# Editing a minibinder against a DUF3081 domain-containing protein

The target is a DUF3081 domain-containing protein from unclassified Caudoviricetes.

Target sequence: MREQLLKLLNRFIYGTEELHTTGEGDSEIWTIISTHREKTLVTVEFQKHRIYLYNHLGDKYYFDHPETEAELGNLVTFIITTKR

Starting binder: GPLTEEELKEAREEMVSIFAGYFRAAPGEEIHIQFKDDTATKTVNGVSKTYSLEEANKPLDKILEYYEANN

Backbone model:
């Protein structure tokens, strides 16, 4: 699921953005940055039981791990919506 | 048939517009979002509201089909 999530999310990363990953296993962090605006748009933190998301407006969300392709797609949609 | 560039852009904007309307956050609150089937449940301070994602899933399905066809 996480590899598929990363592949799909990369399709929505614009040329003025970069997606960076750090960590491994149950404690991985993804950041999407705007190179033009020189700021982090969203941070996604993977933990054993949940996924946390922090956007550039200071909003904090958390999700259950996606278990289906539909849930994975909905999570991608949420990420690209909130990174605007 | 496959989406044109303009149709792909329109599907992305529609998808984003639907989600933005559902999931506004309040400052300083942690918001739990649970996706299940064609629904999303937003929980804030123990209060839950469920939204249908049926309309958002239509443009998402078109986008996914486009990327699979252009693999």
């Amino acid at each position: 699921m996480r590899e598929q999530l990363l592949k799909l999310l990369n399709r929505f990363i614009y040329g003025t953005e970069e997606l960076h990953t750090t960590g491994e296993g149950d404690s991985e962090i993804w950041t999407i940055i705007s190179t033009h605006r020189e700021k982090t748009l969203v941070t996604v933190e993977f933990q054993k039981h949940r996924i946390y998301l922090y956007n550039h407006l200071g909003d904090k969300y958390y999700f259950d791990h996606p278990e289906t392709e539909a849930e994975l797609g909905n999570l991608v949609t949420f990420i690209i919506t909130t990174k605007r | 048939g496959p989406l044109t560039e303009e149709e792909l852009k329109e599907a992305r904007e529609e998808m984003v517009s639907i989600f933005a309307g559902y999931f506004r956050a309040a400052p300083g609150e942690e918001i739990h979002i649970q996706f299940k089937d064609d629904t999303a449940t937003k929980t804030v301070n123990g209060v839950s509201k469920t939204y249908s994602l049926e309309e958002a899933n239509k443009p998402l399905d078109k986008i996914l089909e486009y990327y699979e066809a252009n693999n």

None of these binders has been made or tested; all structures and binding outcomes are computed predictions.

## E30Y and H32L

Introduced into the starting design, our first baseline, E30Y and H32L produce no net change in predicted binding. The binder gives up a salt bridge from loop residue E30 to target K60 and a hydrogen bond from strand residue H32 to target D64. Both new side chains still rest against target Y62, so packing may matter more here than these polar links. Neither edit is kept.

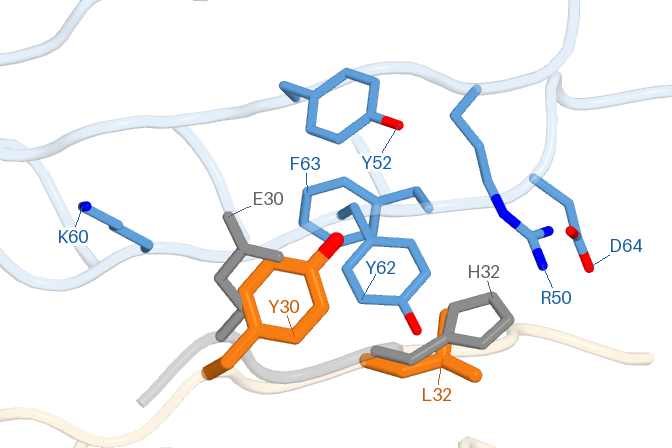
E30Y and H32L, with old side chains in gray, new ones in orange, and target residues including K60, Y62 and D64 in blue. In every panel, a dashed line is a polar contact in that particular model; the text follows the consensus of the predictions, so the two can differ.

## D37K and L53Q

The predicted outcome of D37K with L53Q is a loss of binding. In the baseline, binder L53 in helix 2 leans on target N74, while binder D37 in a loop grazes target E71 and N74. The mutant cannot be placed reliably on the target, so we cannot tell whether the charge reversal or the loss of a hydrophobic side chain is responsible. Both edits are dropped.

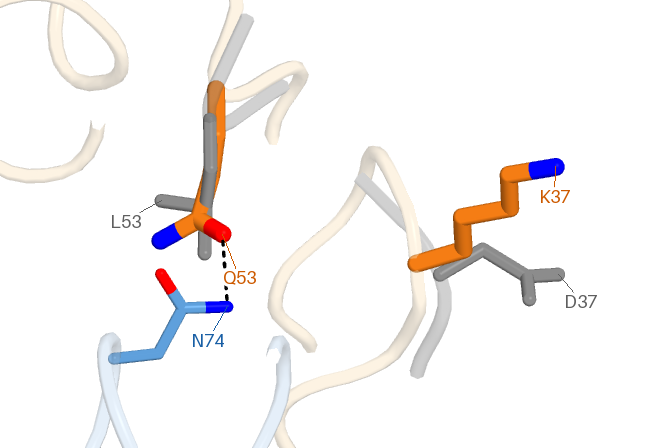
L53Q and D37K near target N74.

## E29D and I31V

The mutant carrying E29D and I31V is predicted to engage the target more strongly than the baseline does. Each edit shortens a side chain by one carbon. Binder D29 still only brushes target K60. Binder V31 keeps the backbone hydrogen bonds to target K60 and Y62 that pair the two proteins' strands, and still lies against target Y61. Binder I33 and F35 even lose touch with target F78, so the contacts do not explain the gain. This mutant becomes the baseline.

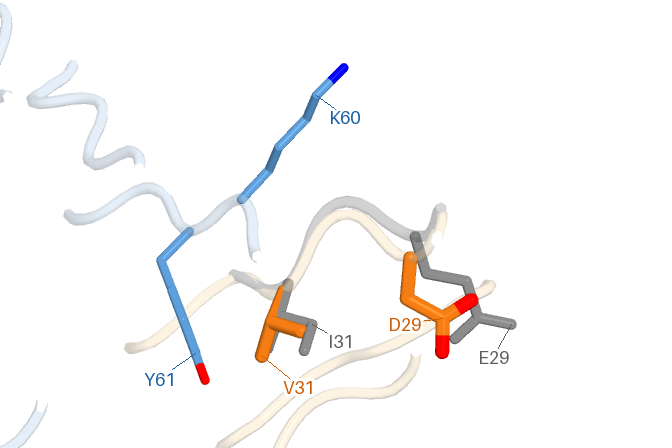
I31V and E29D beside target K60 and Y61.

## A26G and F35V

Introduced into the baseline, A26G and F35V produce a large loss in predicted binding, with no dependable model of the complex. Binder A26 has no lasting contact with the target, whereas the ring of F35 extends from the binder's strand to nestle among target F63, E71, N74 and L75. Valine is probably too small to fill that space, though glycine may also loosen the loop. The baseline stands.

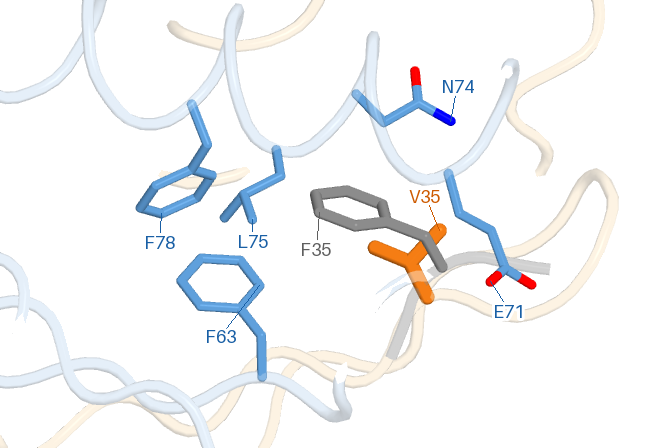
F35V among target F63, E71, N74, L75 and F78.

## V16F and F19Y

The outcome of V16F with F19Y is a predicted gain in binding. Both sit in binder helix 1, facing a target helix. F16 meets target I80, T81 and R84 as valine did, but offers more nonpolar surface. Y19 keeps an aromatic ring against target T77, F78 and T81 and adds a hydrogen bond to target N74, which now also bonds to binder N57. Either edit could account for the gain, and both are carried forward.

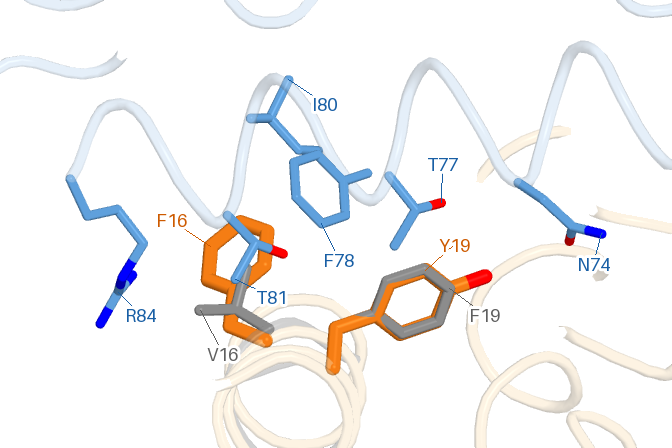
F19Y and V16F along target N74, T77, F78, I80, T81 and R84.

## L60F

The L60F mutant is expected to engage the target more strongly than the baseline does. Leucine at this helix 2 position touches target G73, while phenylalanine reaches target L8 and F12 instead. Those hydrophobic side chains probably make better partners than a glycine, enough to outweigh the contact that binder I63 loses with target F12. L60F joins the baseline.

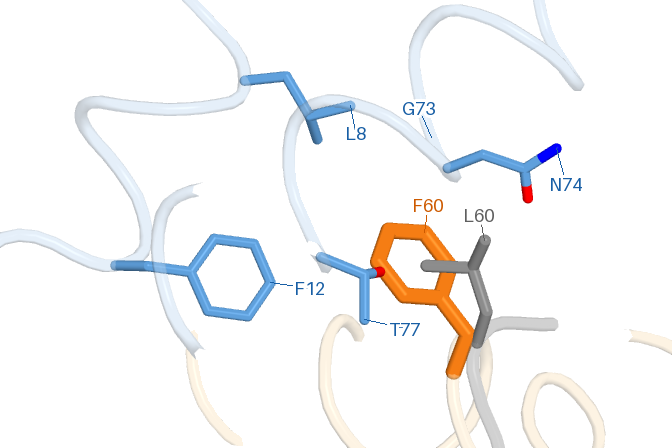
L60F with target L8, F12 and G73.

## Y22L

Introduced into the baseline, Y22L produces a large loss in modelled binding. Neither side chain at this helix 1 position holds a contact with the target, yet the interface shifts: binder F16 leaves target I80, and binder I33 leaves target Y61. The tyrosine may support the binder's own fold and so position the residues that do make contact. Y22 stays.

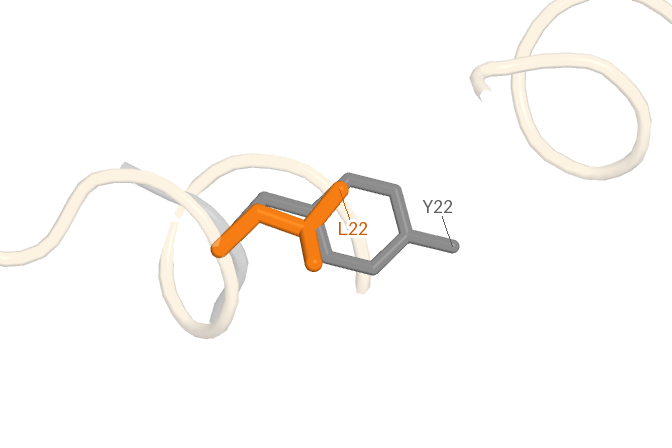
Y22L, with no target residue near enough to show.

## R24P and Q34N

The computed outcome of R24P with Q34N is a large loss of binding. In the baseline, binder R24 skims target Y61 from a loop, and binder Q34 hydrogen-bonds to target D64 from the strand. Proline restricts the backbone and asparagine has a shorter reach, so either could do harm, but the mutant's placement is too uncertain to tell. Neither is kept.

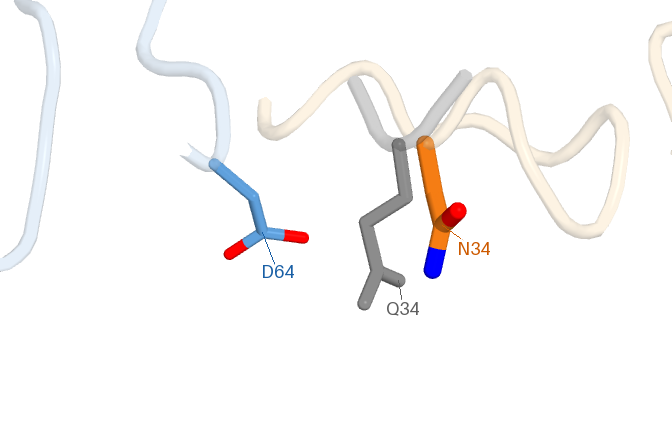
Q34N beside target D64.

## R24P and Y67M

With R24P and Y67M, the binder is predicted to engage the target far less strongly than the baseline does. In helix 2, M67 preserves the tyrosine's contact with target F12 and adds packing and a backbone hydrogen bond with target R11, although binder L64 loses target L8. Binder P24 no longer grazes target Y61. Proline is common to this mutant and the previous one, which makes it a suspect without clearing M67. Both edits are discarded.

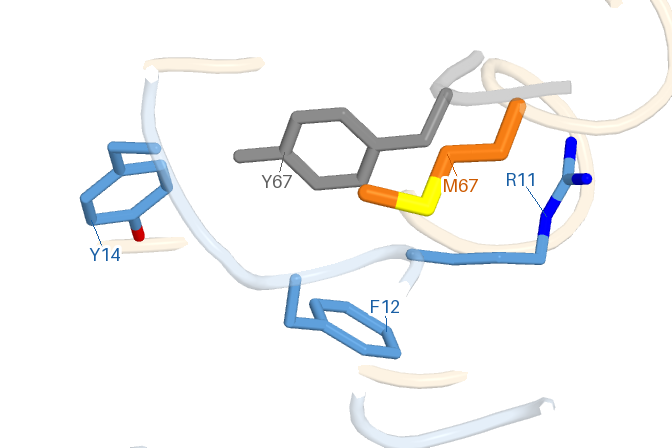
Y67M near target R11, F12 and Y14.

## Y22L and R24P

Together, Y22L and R24P produce a large loss in predicted binding. Direct contact at these positions remains minimal, but binder D37 loses its backbone hydrogen bond to target N74, and binder E68 no longer lies against target R11. Y22L is already damaging alone, so we learn little about proline except that it offers no rescue. The baseline is unchanged.

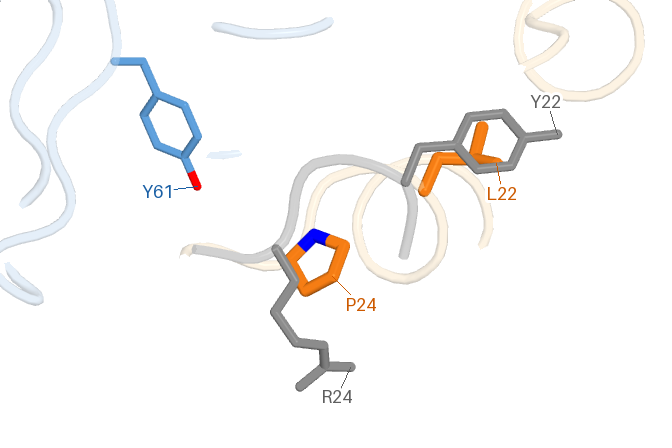
Y22L and R24P with target Y61.

## Q34N

The outcome of Q34N alone is a large predicted loss of binding, and the binder again finds no convincing position on the target. Asparagine has the same amide as glutamine on a side chain one methylene shorter, which may put the hydrogen bond to target D64 out of reach. It is also generally less suited to strands. Even a conservative edit can be costly, and Q34 stays.

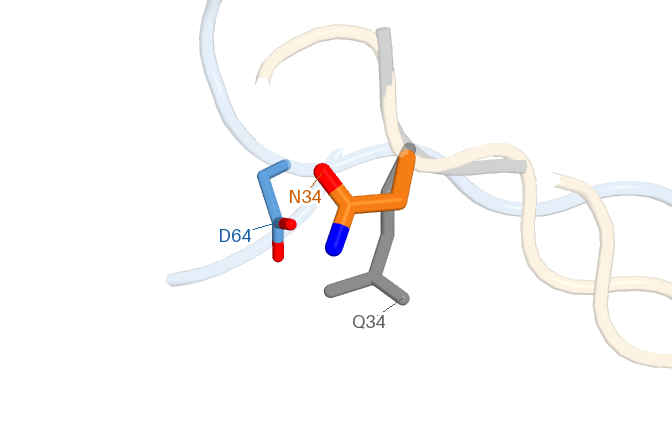
Q34N and target D64.

## E13D and E68R

The mutant with E13D and E68R is modelled to engage the target less strongly than the baseline does. In binder helix 1, D13 maintains the salt bridge to target R84. In helix 2, E68R replaces a salt bridge to target R11 with neighboring positive charges. That repulsion is the likelier cause, though the edits are not separated. Neither is adopted.

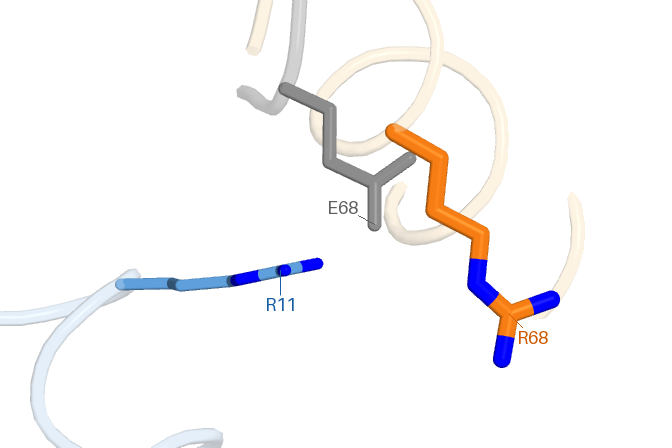
E68R beside target R11.

## M15I and A25K

Introduced into the baseline, M15I and A25K produce a loss in computed binding. Binder K25 keeps the loop's contacts with target D59 and Y61 and adds a salt bridge to D59. However, binder I15 only skims target T77 and T81, where methionine sat against T77, and binder N57 loses its hydrogen bond to target N74. The new charge pair may not repay poorer packing by the shorter, branched isoleucine. Both edits are dropped.

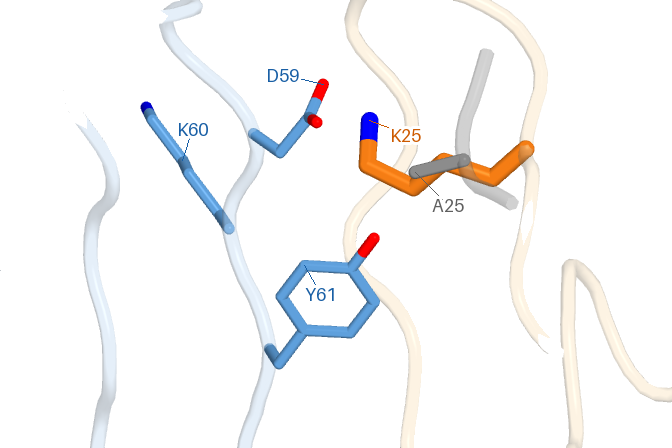
A25K near target D59, K60 and Y61.

## R24P

The predicted outcome of R24P alone is a large loss of binding. The binder arginine's glancing contact with target Y61 seems too small to explain this. More plausibly, proline distorts the loop after helix 1, which would fit the distant losses of binder D37's bond to target N74 and binder E68's packing against target R11. It would also fit the poor showing of every mutant containing R24P. Arginine is retained.

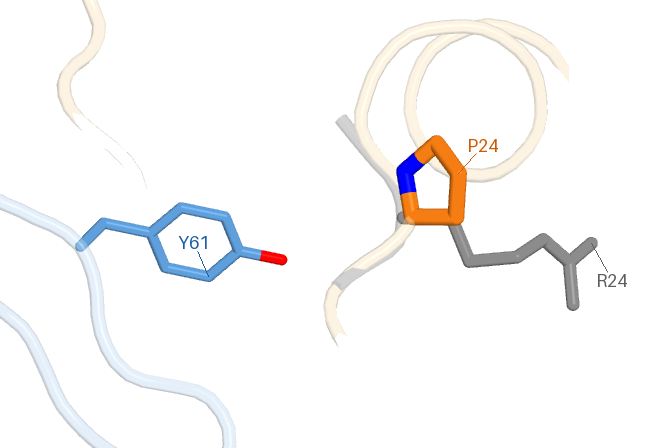
R24P beside target Y61.

## F16V

The F16V mutant, which restores the starting residue, is predicted to engage the target less strongly than the baseline does. Valine still touches target T81 and R84 but now misses I80. This reversal isolates position 16 and suggests that the larger ring contributes by covering more of the target helix. F16 stays.

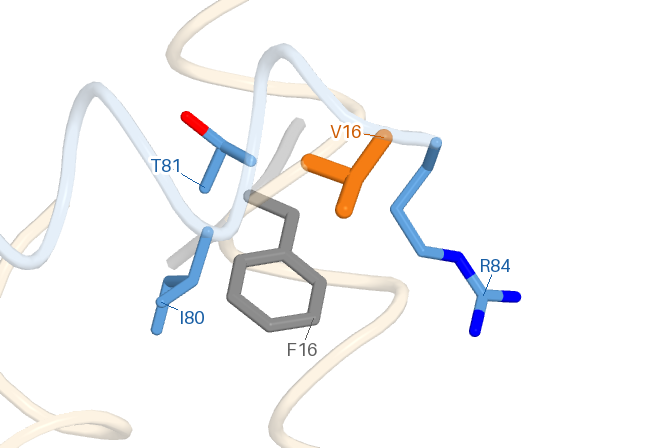
F16V facing target I80, T81 and R84.

## Y19T and Y67F

Introduced into the baseline, Y19T and Y67F produce a large loss in expected binding. Binder T19 touches and hydrogen-bonds to target T81 but gives up the ring's contacts with T77 and F78. Binder F67 settles against target R11 instead of F12. Lost aromatic bulk at position 19 is a plausible cause, though Y67F may contribute. Neither is kept.

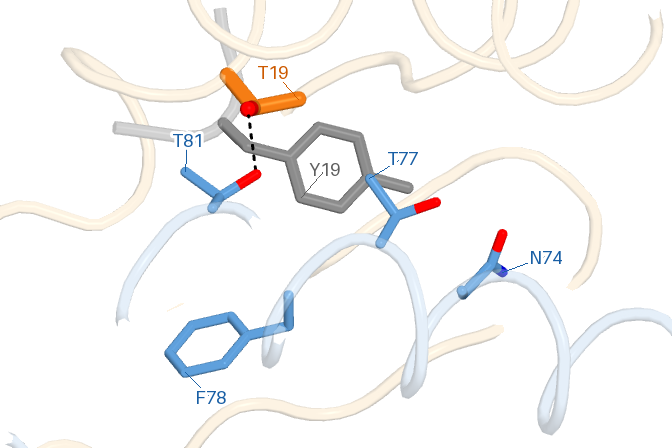
Y19T with target N74, T77, F78 and T81.

## F16V and H32K

The modelled outcome of F16V with H32K is a loss of binding. Binder V16 again misses target I80. Binder K32 forms a salt bridge with target D64 but also approaches the positive charge of target R50, so attraction and repulsion may offset each other. Since F16V is unfavorable alone, we can say only that lysine does not rescue it. The baseline stands.

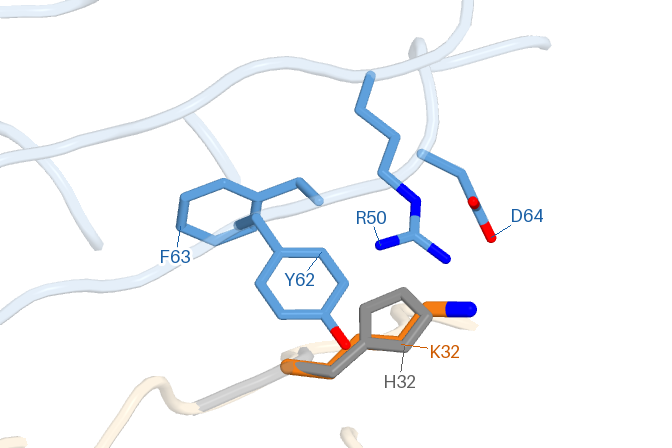
H32K among target R50, Y62, F63 and D64.

## V31F and H32W

With V31F and H32W, the binder is predicted to engage the target far less strongly than the baseline does. Binder F31 preserves the strand pairing, and W32 still lies against target Y62. However, binder positions 32 and 34 lose their hydrogen bonds to target D64, as do binder D37 and N57 to target N74. H32L was tolerated alongside E30Y without its D64 bond, so the added bulk may be disturbing the wider fit. Both edits are rejected.

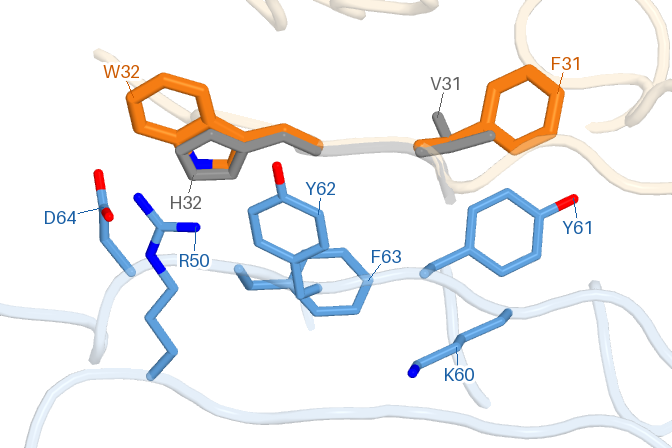
V31F and H32W with target R50, K60, Y61, Y62 and D64.

## The final design

The best design is the baseline reached with L60F, carrying V16F, F19Y, E29D, I31V and L60F. Its predicted binding is far better than that of the starting design, and its interface is modelled with confidence.

Final binder: GPLTEEELKEAREEMFSIYAGYFRAAPGDEVHIQFKDDTATKTVNGVSKTYSLEEANKPFDKILEYYEANN

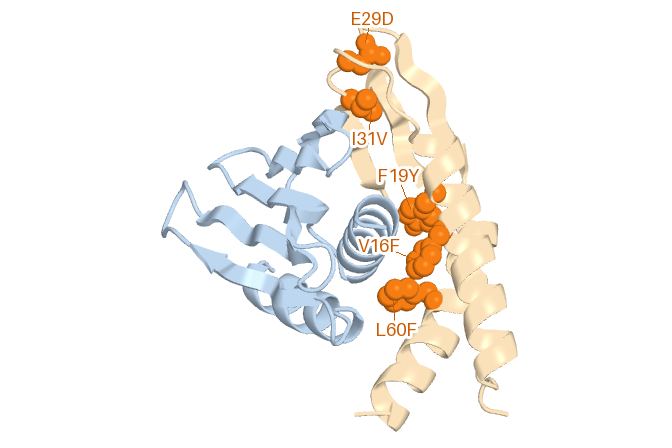
The final complex, with the target in pale blue, the binder in pale orange, and side chains that differ from the start as orange spheres.

## What this target wants from a binder

The predictions favor aromatic side chains against the target's helices. The clearest cases, each tested alone, are binder F16 against target I80, T81 and R84, and binder F60 against target L8 and F12. Paired edits also point to rings at binder position 19, over target T77, F78 and T81, and at position 35, beside target F63 and L75.

They also favor a binder strand paired with target K60 and Y62 through the backbones of V31 and I33, with glutamine at position 34 reaching target D64. Acidic residues at binder positions 13 and 68 complement target R84 and R11, respectively. Positions 30 and 32 appear to tolerate some change.

The predictions argue against shrinking the interface rings, shortening Q34, enlarging positions 31 and 32 together, or placing a positive charge beside target R11. They also favor keeping binder Y22 and avoiding proline at position 24: both positions make little or no contact with the target, but probably help hold the binding surface in shape.